Client: The target is a lipoprotein from Gammaproteobacteria: MERRAFTSLLCLMLLGFQAQASSTYRCNSRLVSLEATTTEVRSKCGEPASSSLVGYKEVIDDYGYRQEVAVEEWIYGPNHGMLHFLRFEGSRLRGIRSRRGN

The starting nanobody, numbered sequentially along its chain, is: QVQLQESGGGLVQPGGSLRLSCAASGRTFGILLMSWFRQAPGKEREFVAVAFVSSGRTFYADSVQGRFTVSRDDAKNTVYLQMNSLKPEDTAVYYCAILRASLSGGYDEYWGQGTQVTVSS

Predicted complex (target, then binder):
């Protein structure tokens, strides 16, 4: 039984924003991939249309220590009606999603 | 989680103006953008305007560019749609929507109930 039935039924009836996951983002002739740094993404793609702090999450670093990192969402576009959402965790690109914004 | 309260719809003559409001409450941290859509009877819902929360940048559908202005009051988590030079073809139910990012990497949408705008003599 889907307890998320409330939201699923409402989403089906309202048809809102739909996002597609990707492992790369193309800005003109340049590509950025998951794990890219914020510096690399800015260098290749320029300033985003908007960047937002979403919150903080705990991660385990390469030395086994717990760290708290900022989670940021950058929005590129609209490009031909598409918005591109790049999620950064601790300055590393962890998610790329695209959806029609218009 | 997030509640949207819309207001400001009504009947107006061609050439007139209306201002719509949409207030967001609840878990509003992480809202990325606030948008307006509209749906006329027998037609598909269409994009009207969007405001990006952090940057304040705005974008409009071609059909309303220059006549409609979206704005936001950050302190109140409220988005407005100022509609000027209204035409009969602007008649529709207008919906407020927000997109919120979660820490888990998901995205949640929330929609208002809609408010009717009627442009008629």
């Amino acid at each position: 039984m889907e307890r998320r039935a409330f939201t699923s039924l409402l989403c089906l009836m309202l048809l809102g924003f739909q996002a597609q996951a990707s492992s790369t983002y193309r800005c003109n002739s340049r590509l950025v991939s998951l794990e890219a740094t914020t510096t690399e993404v800015r260098s290749k793609c320029g300033e985003p249309a908007s960047s937002s702090l979403v919150g903080y999450k705990e991660v385990i670093d390469d030395y086994g220590y717990r760290q708290e990192v900022a989670v940021e969402e950058w929005i590129y576009g609209p490009n031909h009606g598409m918005l591109h959402f790049l999620r950064f965790e601790g300055s590393r690109l962890r998610g790329i999603r695209s959806r029609r914004g218009n | 989680q997030v509640q949207l309260q819309e207001s400001g719809g009504g009947l107006v003559q061609p050439g007139g103006s209306l201002r719509l409001s949409c207030a967001a409450s609840g878990r509003t941290f992480g809202i990325l953008l606030m948008s307006w859509f509209r749906q006329a009877p027998g037609k598909e819902r269409e994009f009207v305007a969007v405001a990006f929360v952090s940057s304040g940048r705005t974008f409009y559908a071609d059909s309303v560019q220059g006549r409609f202005t979206v704005s936001r009051d950050d302190a109140k988590n409220t988005v407005y749609l100022q509609m000027n030079s209204l035409k009969p073809e602007d008649t529709a139910v207008y919906y407020c929507a927000i997109l919120r990012a979660s820490l888990s990497g998901g995205y949640d949408e929330y929609w208002g109930q809609g408010t009717q705008v009627t442009v008629s003599s």

Consultant: Nothing here is measured; all structures and effects on binding are computed predictions.

Client: The nanobody's CDR3 Tyr107 hydrogen-bonds to target Glu73 and rests against Phe85 and Arg97. True or false: tyrosine 107 to glutamate is predicted to favor binding.

Consultant: False; it strongly disfavors predicted binding. The hydrogen bond and Arg97 contact vanish, and the nanobody shifts. Placing a negative charge beside target Glu73 probably causes repulsion.

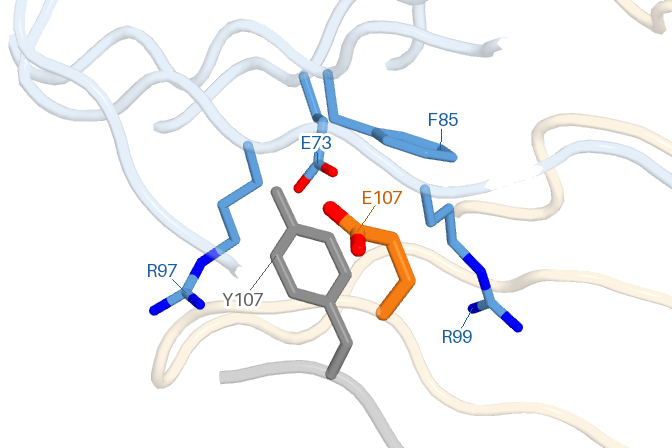
Tyrosine 107 to glutamate near target Glu73, Phe85 and Arg97, with the old side chain gray, the new orange and target residues blue. Here and below, any dashes link polar atoms that lie close in one sampled model; some don't hold up in repeat predictions, and the text doesn't count them.

Client: CDR1 Leu32 lies against target Glu73 and Phe85, while CDR3 Gly105 grazes Arg87 and Arg97. Is leucine 32 to tryptophan with glycine 105 to lysine bad news for predicted binding?

Consultant: Yes, very bad. No reliable complex emerges. Tryptophan may be too bulky, or lysine may repel the target's arginines.

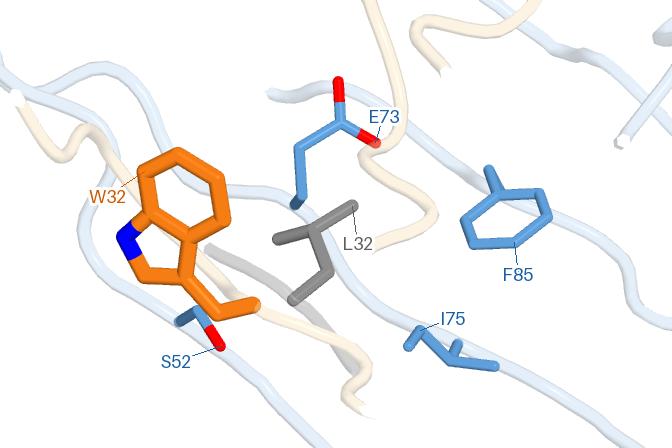
Leucine 32 to tryptophan, overlaid on the earlier pose, near target Glu73, Ile75 and Phe85.

Client: Is leucine 32 to phenylalanine alone, at that same contact with target Glu73 and Phe85, predicted to bind worse than the starting design?

Consultant: Yes, far worse, again without a dependable pose. This site seems to fit leucine's flexible, branched shape better than a rigid ring.

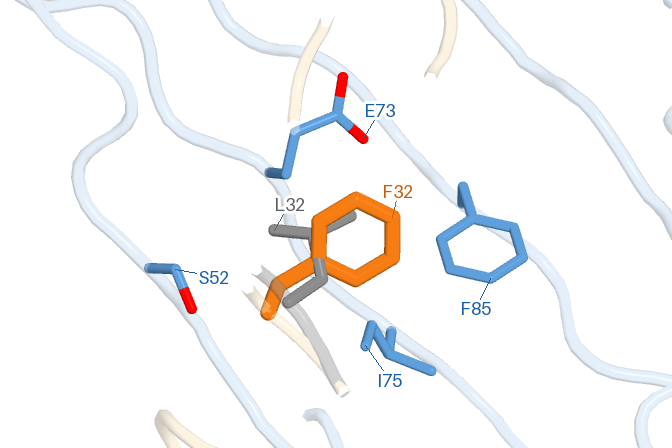
Leucine 32 to phenylalanine, overlaid on the earlier pose, near target Glu73, Ile75 and Phe85.

Client: CDR2 Arg57 leans on target Ala49. Does arginine 57 to lysine improve predicted binding?

Consultant: Yes, it improves, and this mutant becomes the running best. Lys57 hydrogen-bonds to the backbone of target Gly77. The pose shifts, letting the backbone of nanobody Gly30 and Ile31 bond to target Ser52, and Gly30 to Leu53. The charge is unchanged, so lysine's smaller tip may simply fit better.

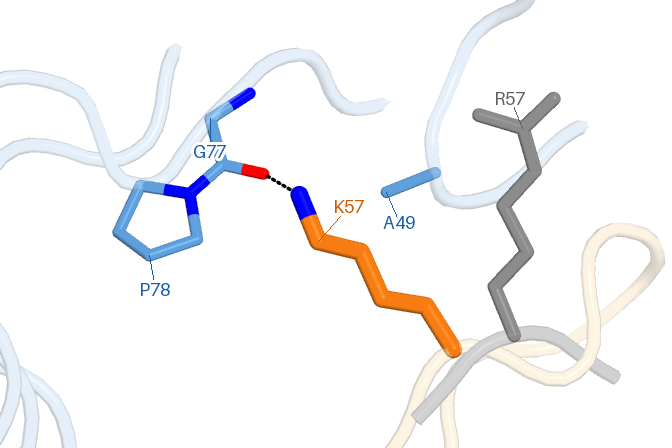
Arginine 57 to lysine near target Ala49, Gly77 and Pro78.

Client: CDR1 Gly30 now makes those backbone bonds to target Ser52 and Leu53. True or false: relative to the running best, glycine 30 to serine is expected to favor binding.

Consultant: False; it is expected to disfavor it. Serine bonds to the target's Leu53 backbone, but the CDR1 bonds to Ser52 disappear, as does Lys57's to Gly77. In this pose, a side chain may disturb the close backbone approach.

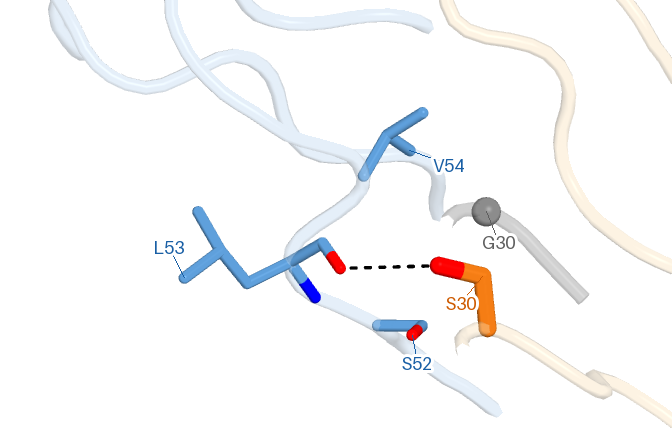
Glycine 30 to serine near target Ser52, Leu53 and Val54.

Client: CDR2 Val53 hydrogen-bonds through its backbone to target Ser50. Is valine 53 to glycine bad news in the predictions?

Consultant: Yes, it's bad news. The bond survives, so the contacts don't explain the decline. Valine may help hold the loop's shape.

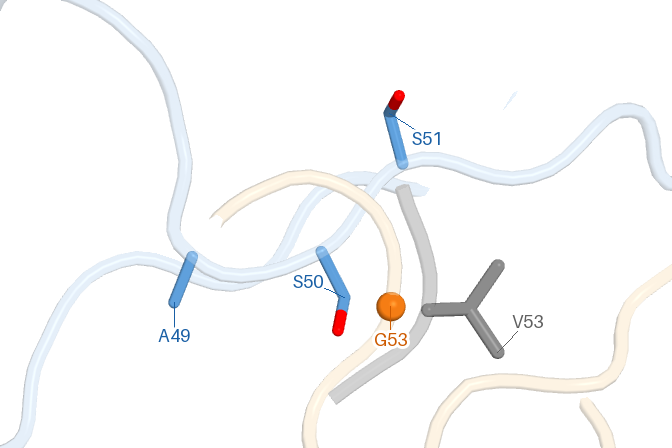
Valine 53 to glycine near target Ala49, Ser50 and Ser51.

Client: The nanobody's Leu32 now touches target Glu73, Ile75 and Phe85 and bonds to Ser50 through its backbone; CDR3 Leu99 also meets Phe85. Is leucine 32 to valine with leucine 99 to arginine computed to bind worse?

Consultant: Yes, much worse, with no trustworthy pose. Valine may be too short, or arginine's charge may suit the hydrophobic patch poorly.

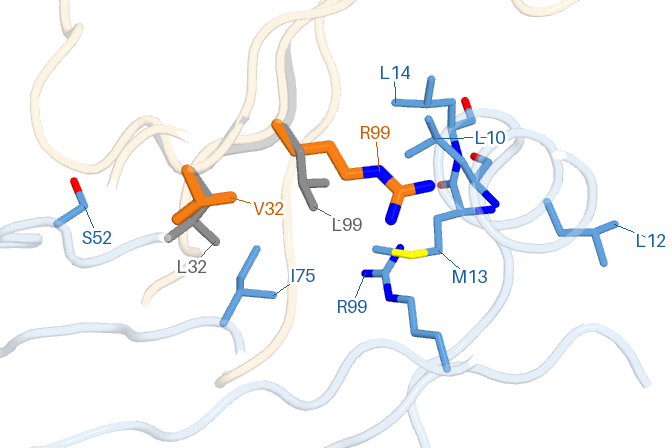
Leucine 32 to valine and leucine 99 to arginine, overlaid on the earlier pose, near target Met13, Ile75 and Arg99.

Client: In CDR2, Val53's backbone bonds to target Ser50, and Ser54 bonds to the backbone of target Ser51. Does valine 53 to leucine with serine 54 to threonine improve predicted binding?

Consultant: No, it declines. Both bonds persist and Thr54 touches target Ser50, but Lys57 loses its bond to target Gly77. The extra bulk may nudge the loop.

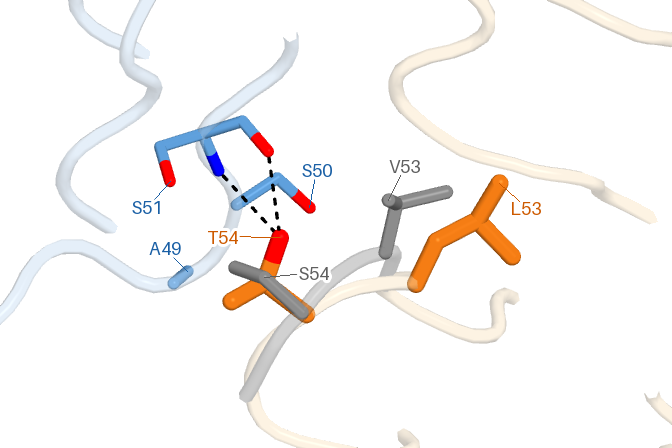
Valine 53 to leucine and serine 54 to threonine near target Ala49, Ser50 and Ser51.

Client: CDR2 Phe52 covers target Ala49, Ile75 and Leu83, and CDR3 Ala101 touches Glu73. True or false: phenylalanine 52 to glutamate with alanine 101 to leucine should favor modelled binding.

Consultant: False; it should greatly disfavor it, and no convincing complex forms. Burying a charge among hydrophobic residues is probably costly, though leucine could also crowd target Glu73.

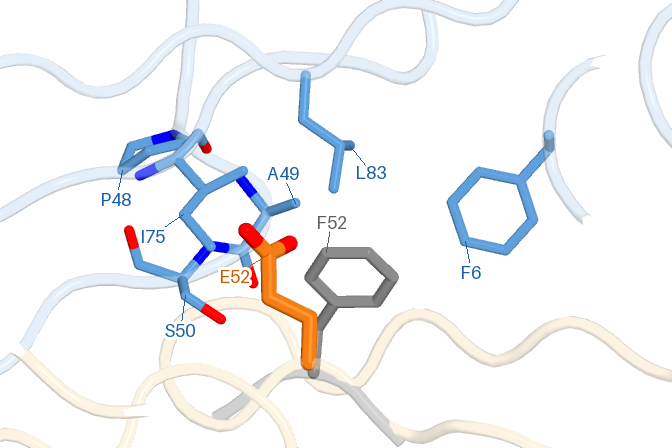
Phenylalanine 52 to glutamate, overlaid on the earlier pose, near target Ala49, Ile75 and Leu83.

Client: CDR3 Ser102 makes a backbone hydrogen bond to target Arg87. Is serine 102 to glycine bad news for expected binding?

Consultant: Yes, very bad; the pose becomes uncertain. Glycine could make the same bond, so I suspect it leaves the loop too flexible.

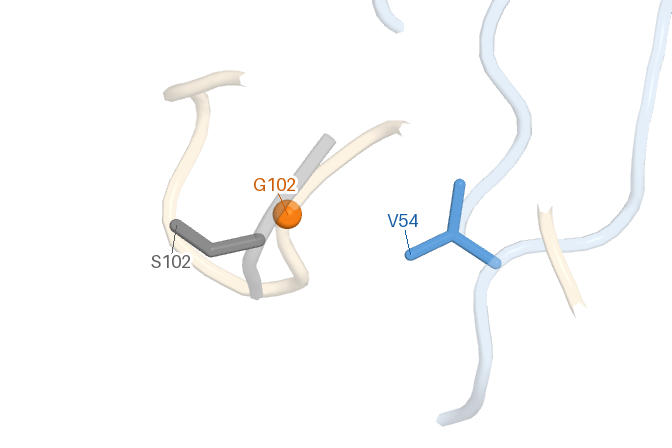
Serine 102 to glycine near target Val54.

Client: In CDR3, Ala101 touches target Glu73, while Glu109 only brushes Met13, Gly16 and Arg99. Is alanine 101 to glutamine with glutamate 109 to leucine predicted to bind worse?

Consultant: Yes, far worse, with no reliable placement. Position 101 may lack room, or losing the negative charge near target Arg99 may matter.

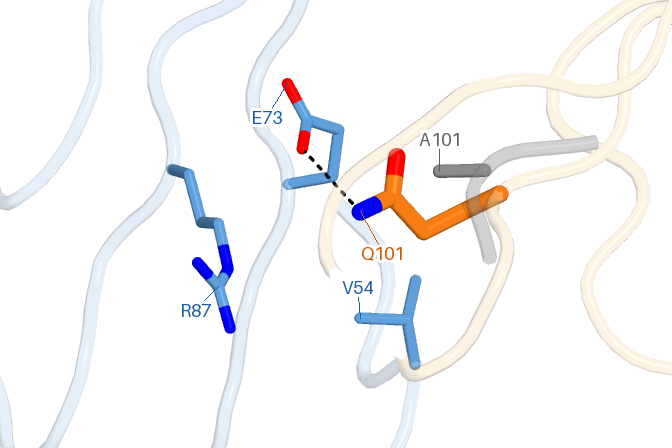
Alanine 101 to glutamine near target Val54, Glu73 and Arg87.

Client: CDR2 Ser55 sits against target Ala49, bonding to its backbone through both side chain and backbone. Does serine 55 to threonine improve computed binding?

Consultant: No, it falls sharply. Threonine keeps the side-chain bond but loses the backbone one. The nanobody shifts, and Gly30 and Val53 lose their backbone bonds to the target. The added methyl group probably doesn't fit this turn.

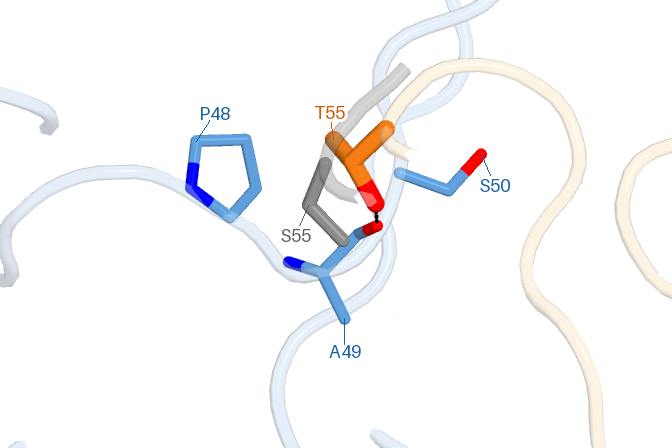
Serine 55 to threonine near target Pro48, Ala49 and Ser50.

Client: CDR1 Leu33 grazes target Ile75 and Leu83, and the nanobody's Val53 has its backbone bond to Ser50. True or false: leucine 33 to threonine with valine 53 to alanine is predicted to favor binding.

Consultant: False; predicted binding suffers badly, and no credible pose remains. Both mutations remove hydrophobic bulk that may support the loops, but their effects can't be separated.

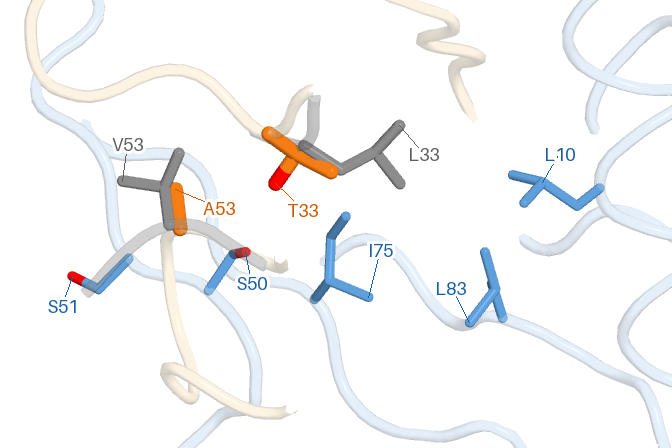
Leucine 33 to threonine and valine 53 to alanine, overlaid on the earlier pose, near target Ser50, Ile75 and Leu83.

Client: The nanobody's Phe52 lies on target Ala49, Ile75 and Leu83, and its Leu99 on Phe85. Is phenylalanine 52 to leucine with leucine 99 to tyrosine bad news for predicted binding?

Consultant: No, it's good news, and both join Lys57 in the running best. Leu52 touches target Ala49 and Ser50, while Tyr99 spans Phe85 and Arg99. The pose shifts: nanobody Leu33 settles against target Leu83 and Phe85, and Gly30 and Ile31 give up their backbone bonds. An aromatic ring plausibly suits phenylalanine and arginine neighbors, but either mutation could drive the gain.

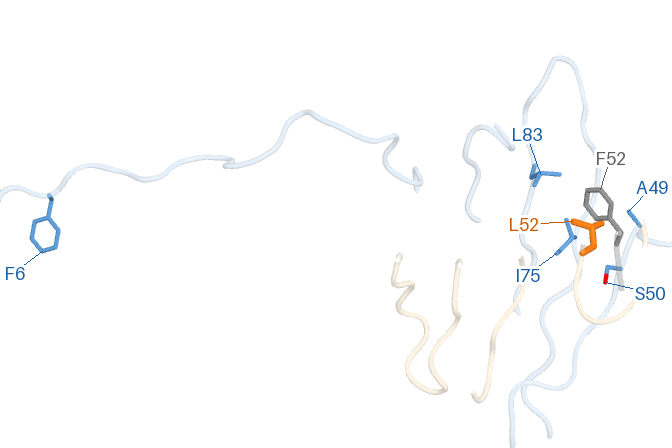
Phenylalanine 52 to leucine near target Ala49, Ser50, Ile75 and Leu83.

Client: The nanobody's Gly30 now hardly reaches target Val54, while its Ser54 bonds to the Ser51 backbone and touches Ser52. Is glycine 30 to isoleucine with serine 54 to glycine expected to bind worse than the running best?

Consultant: No, better, so both are carried forward. Ile30 nestles against target Val54. Gly54 makes little contact, but nanobody Val53 regains its bond to target Ser50, and Leu52 reaches Ile75. With its backbone bonds already gone, position 30 may now welcome a hydrophobic side chain, or glycine may let CDR2 settle.

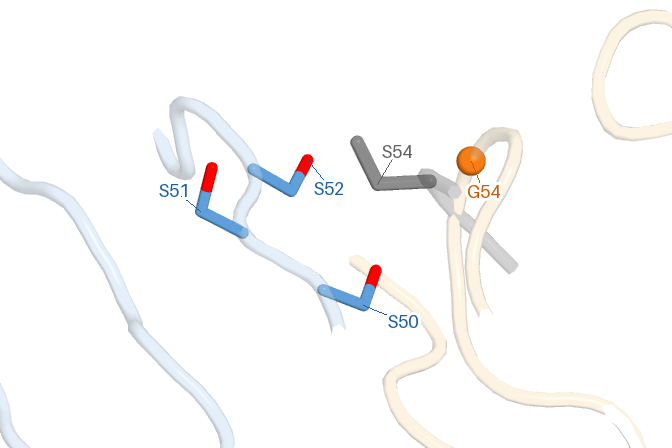
Serine 54 to glycine near target Ser50, Ser51 and Ser52.

Client: The nanobody's Leu32 contacts target Glu73 and Phe85, and its Tyr99 contacts Phe85 and Arg99. Does leucine 32 to isoleucine with tyrosine 99 to tryptophan improve predicted binding?

Consultant: No, it declines. Trp99 keeps tyrosine's partners and adds target Ala19, but Ile32 loses Glu73. That fits a preference for leucine's shape, though tryptophan may share the blame.

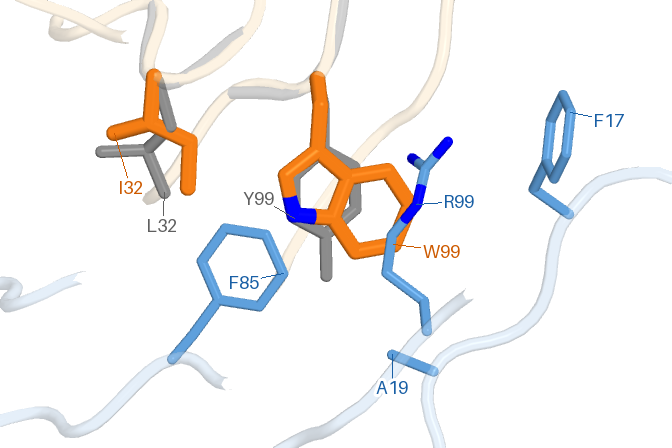
Leucine 32 to isoleucine and tyrosine 99 to tryptophan, with the old binder overlaid on the new pose, near target Ala19, Phe85 and Arg99.

Client: CDR3 Ser104 and Gly105 both just skim target Arg87. True or false: serine 104 to tyrosine with glycine 105 to aspartate should favor modelled binding.

Consultant: False; it is about unchanged, so the running best stays. Asp105 forms a salt bridge with target Arg87, while Tyr104 scarcely engages. Water may compete with the bridge at this edge of the interface.

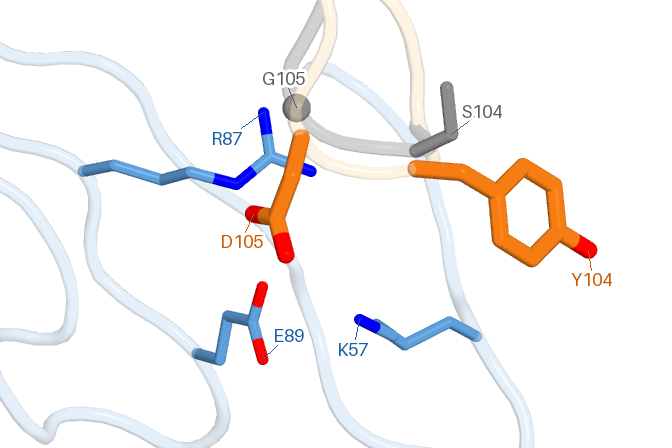
Serine 104 to tyrosine and glycine 105 to aspartate near target Lys57, Arg87 and Glu89.

Client: The nanobody's Lys57 now rests on target Ala49, and its Gly105 still skims Arg87. Is lysine 57 to tyrosine with glycine 105 to serine bad news for predicted binding?

Consultant: No, neither good nor bad, and neither mutation is kept. Tyr57 touches target Ala49 and Pro78, Ser105 meets Arg87, and nanobody Phe59 adds Leu83 and Gly101. These contacts may be too peripheral to matter.

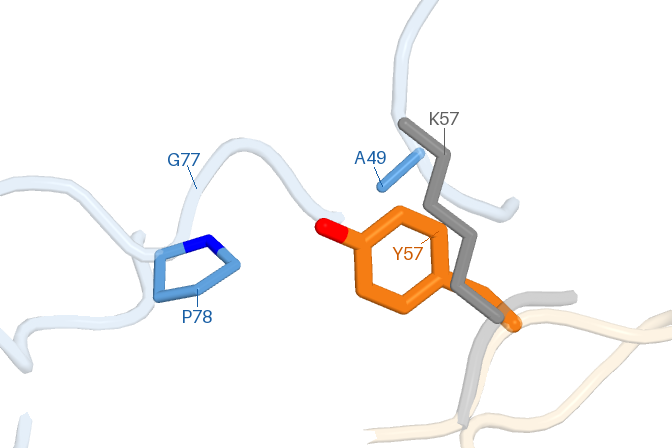
Lysine 57 to tyrosine, with the old binder overlaid on the new pose, near target Ala49, Gly77 and Pro78.

Client: Which design comes out best overall?

Consultant: The one carrying Ile30, Leu52, Gly54, Lys57 and Tyr99. It has a confidently modelled interface and is predicted to bind far better than the start: QVQLQESGGGLVQPGGSLRLSCAASGRTFIILLMSWFRQAPGKEREFVAVALVGSGKTFYADSVQGRFTVSRDDAKNTVYLQMNSLKPEDTAVYYCAIYRASLSGGYDEYWGQGTQVTVSS

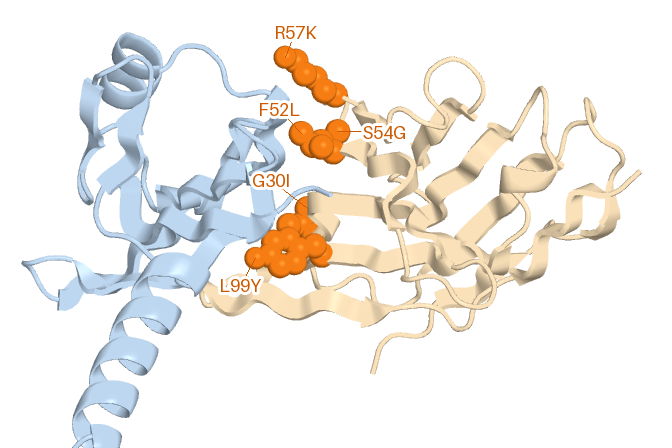
The whole final complex, with the target pale blue, the binder pale orange and side chains that differ from the start as orange spheres.

Client: What does this target want from a binder?

Consultant: The predictions favor hydrophobic cover for its strands around Ile75, Leu83 and Phe85, supplied by nanobody Leu32, Leu33, Leu52 and the aromatic Tyr99. Nanobody Ile30 and Leu103 cover target Val54. On the polar side, Tyr107 donates a hydrogen bond to target Glu73, Glu109 pairs with target Arg99, and the CDR3 backbone holds target Arg87.

In the nanobody's CDR2, they favor valine at 53, serine at 55 and lysine over arginine at 57, with glycine at 54 alongside Ile30. Positions 104 and 105 look more tolerant, though extra contacts there bring no predicted gain.

They disfavor a negative charge at nanobody position 107, phenylalanine at 32, threonine at 55 and glycine at 53 or 102. Charges at 52 or 99, larger residues at 101 and other replacements for Leu32 also look risky, although that evidence comes only from paired mutations.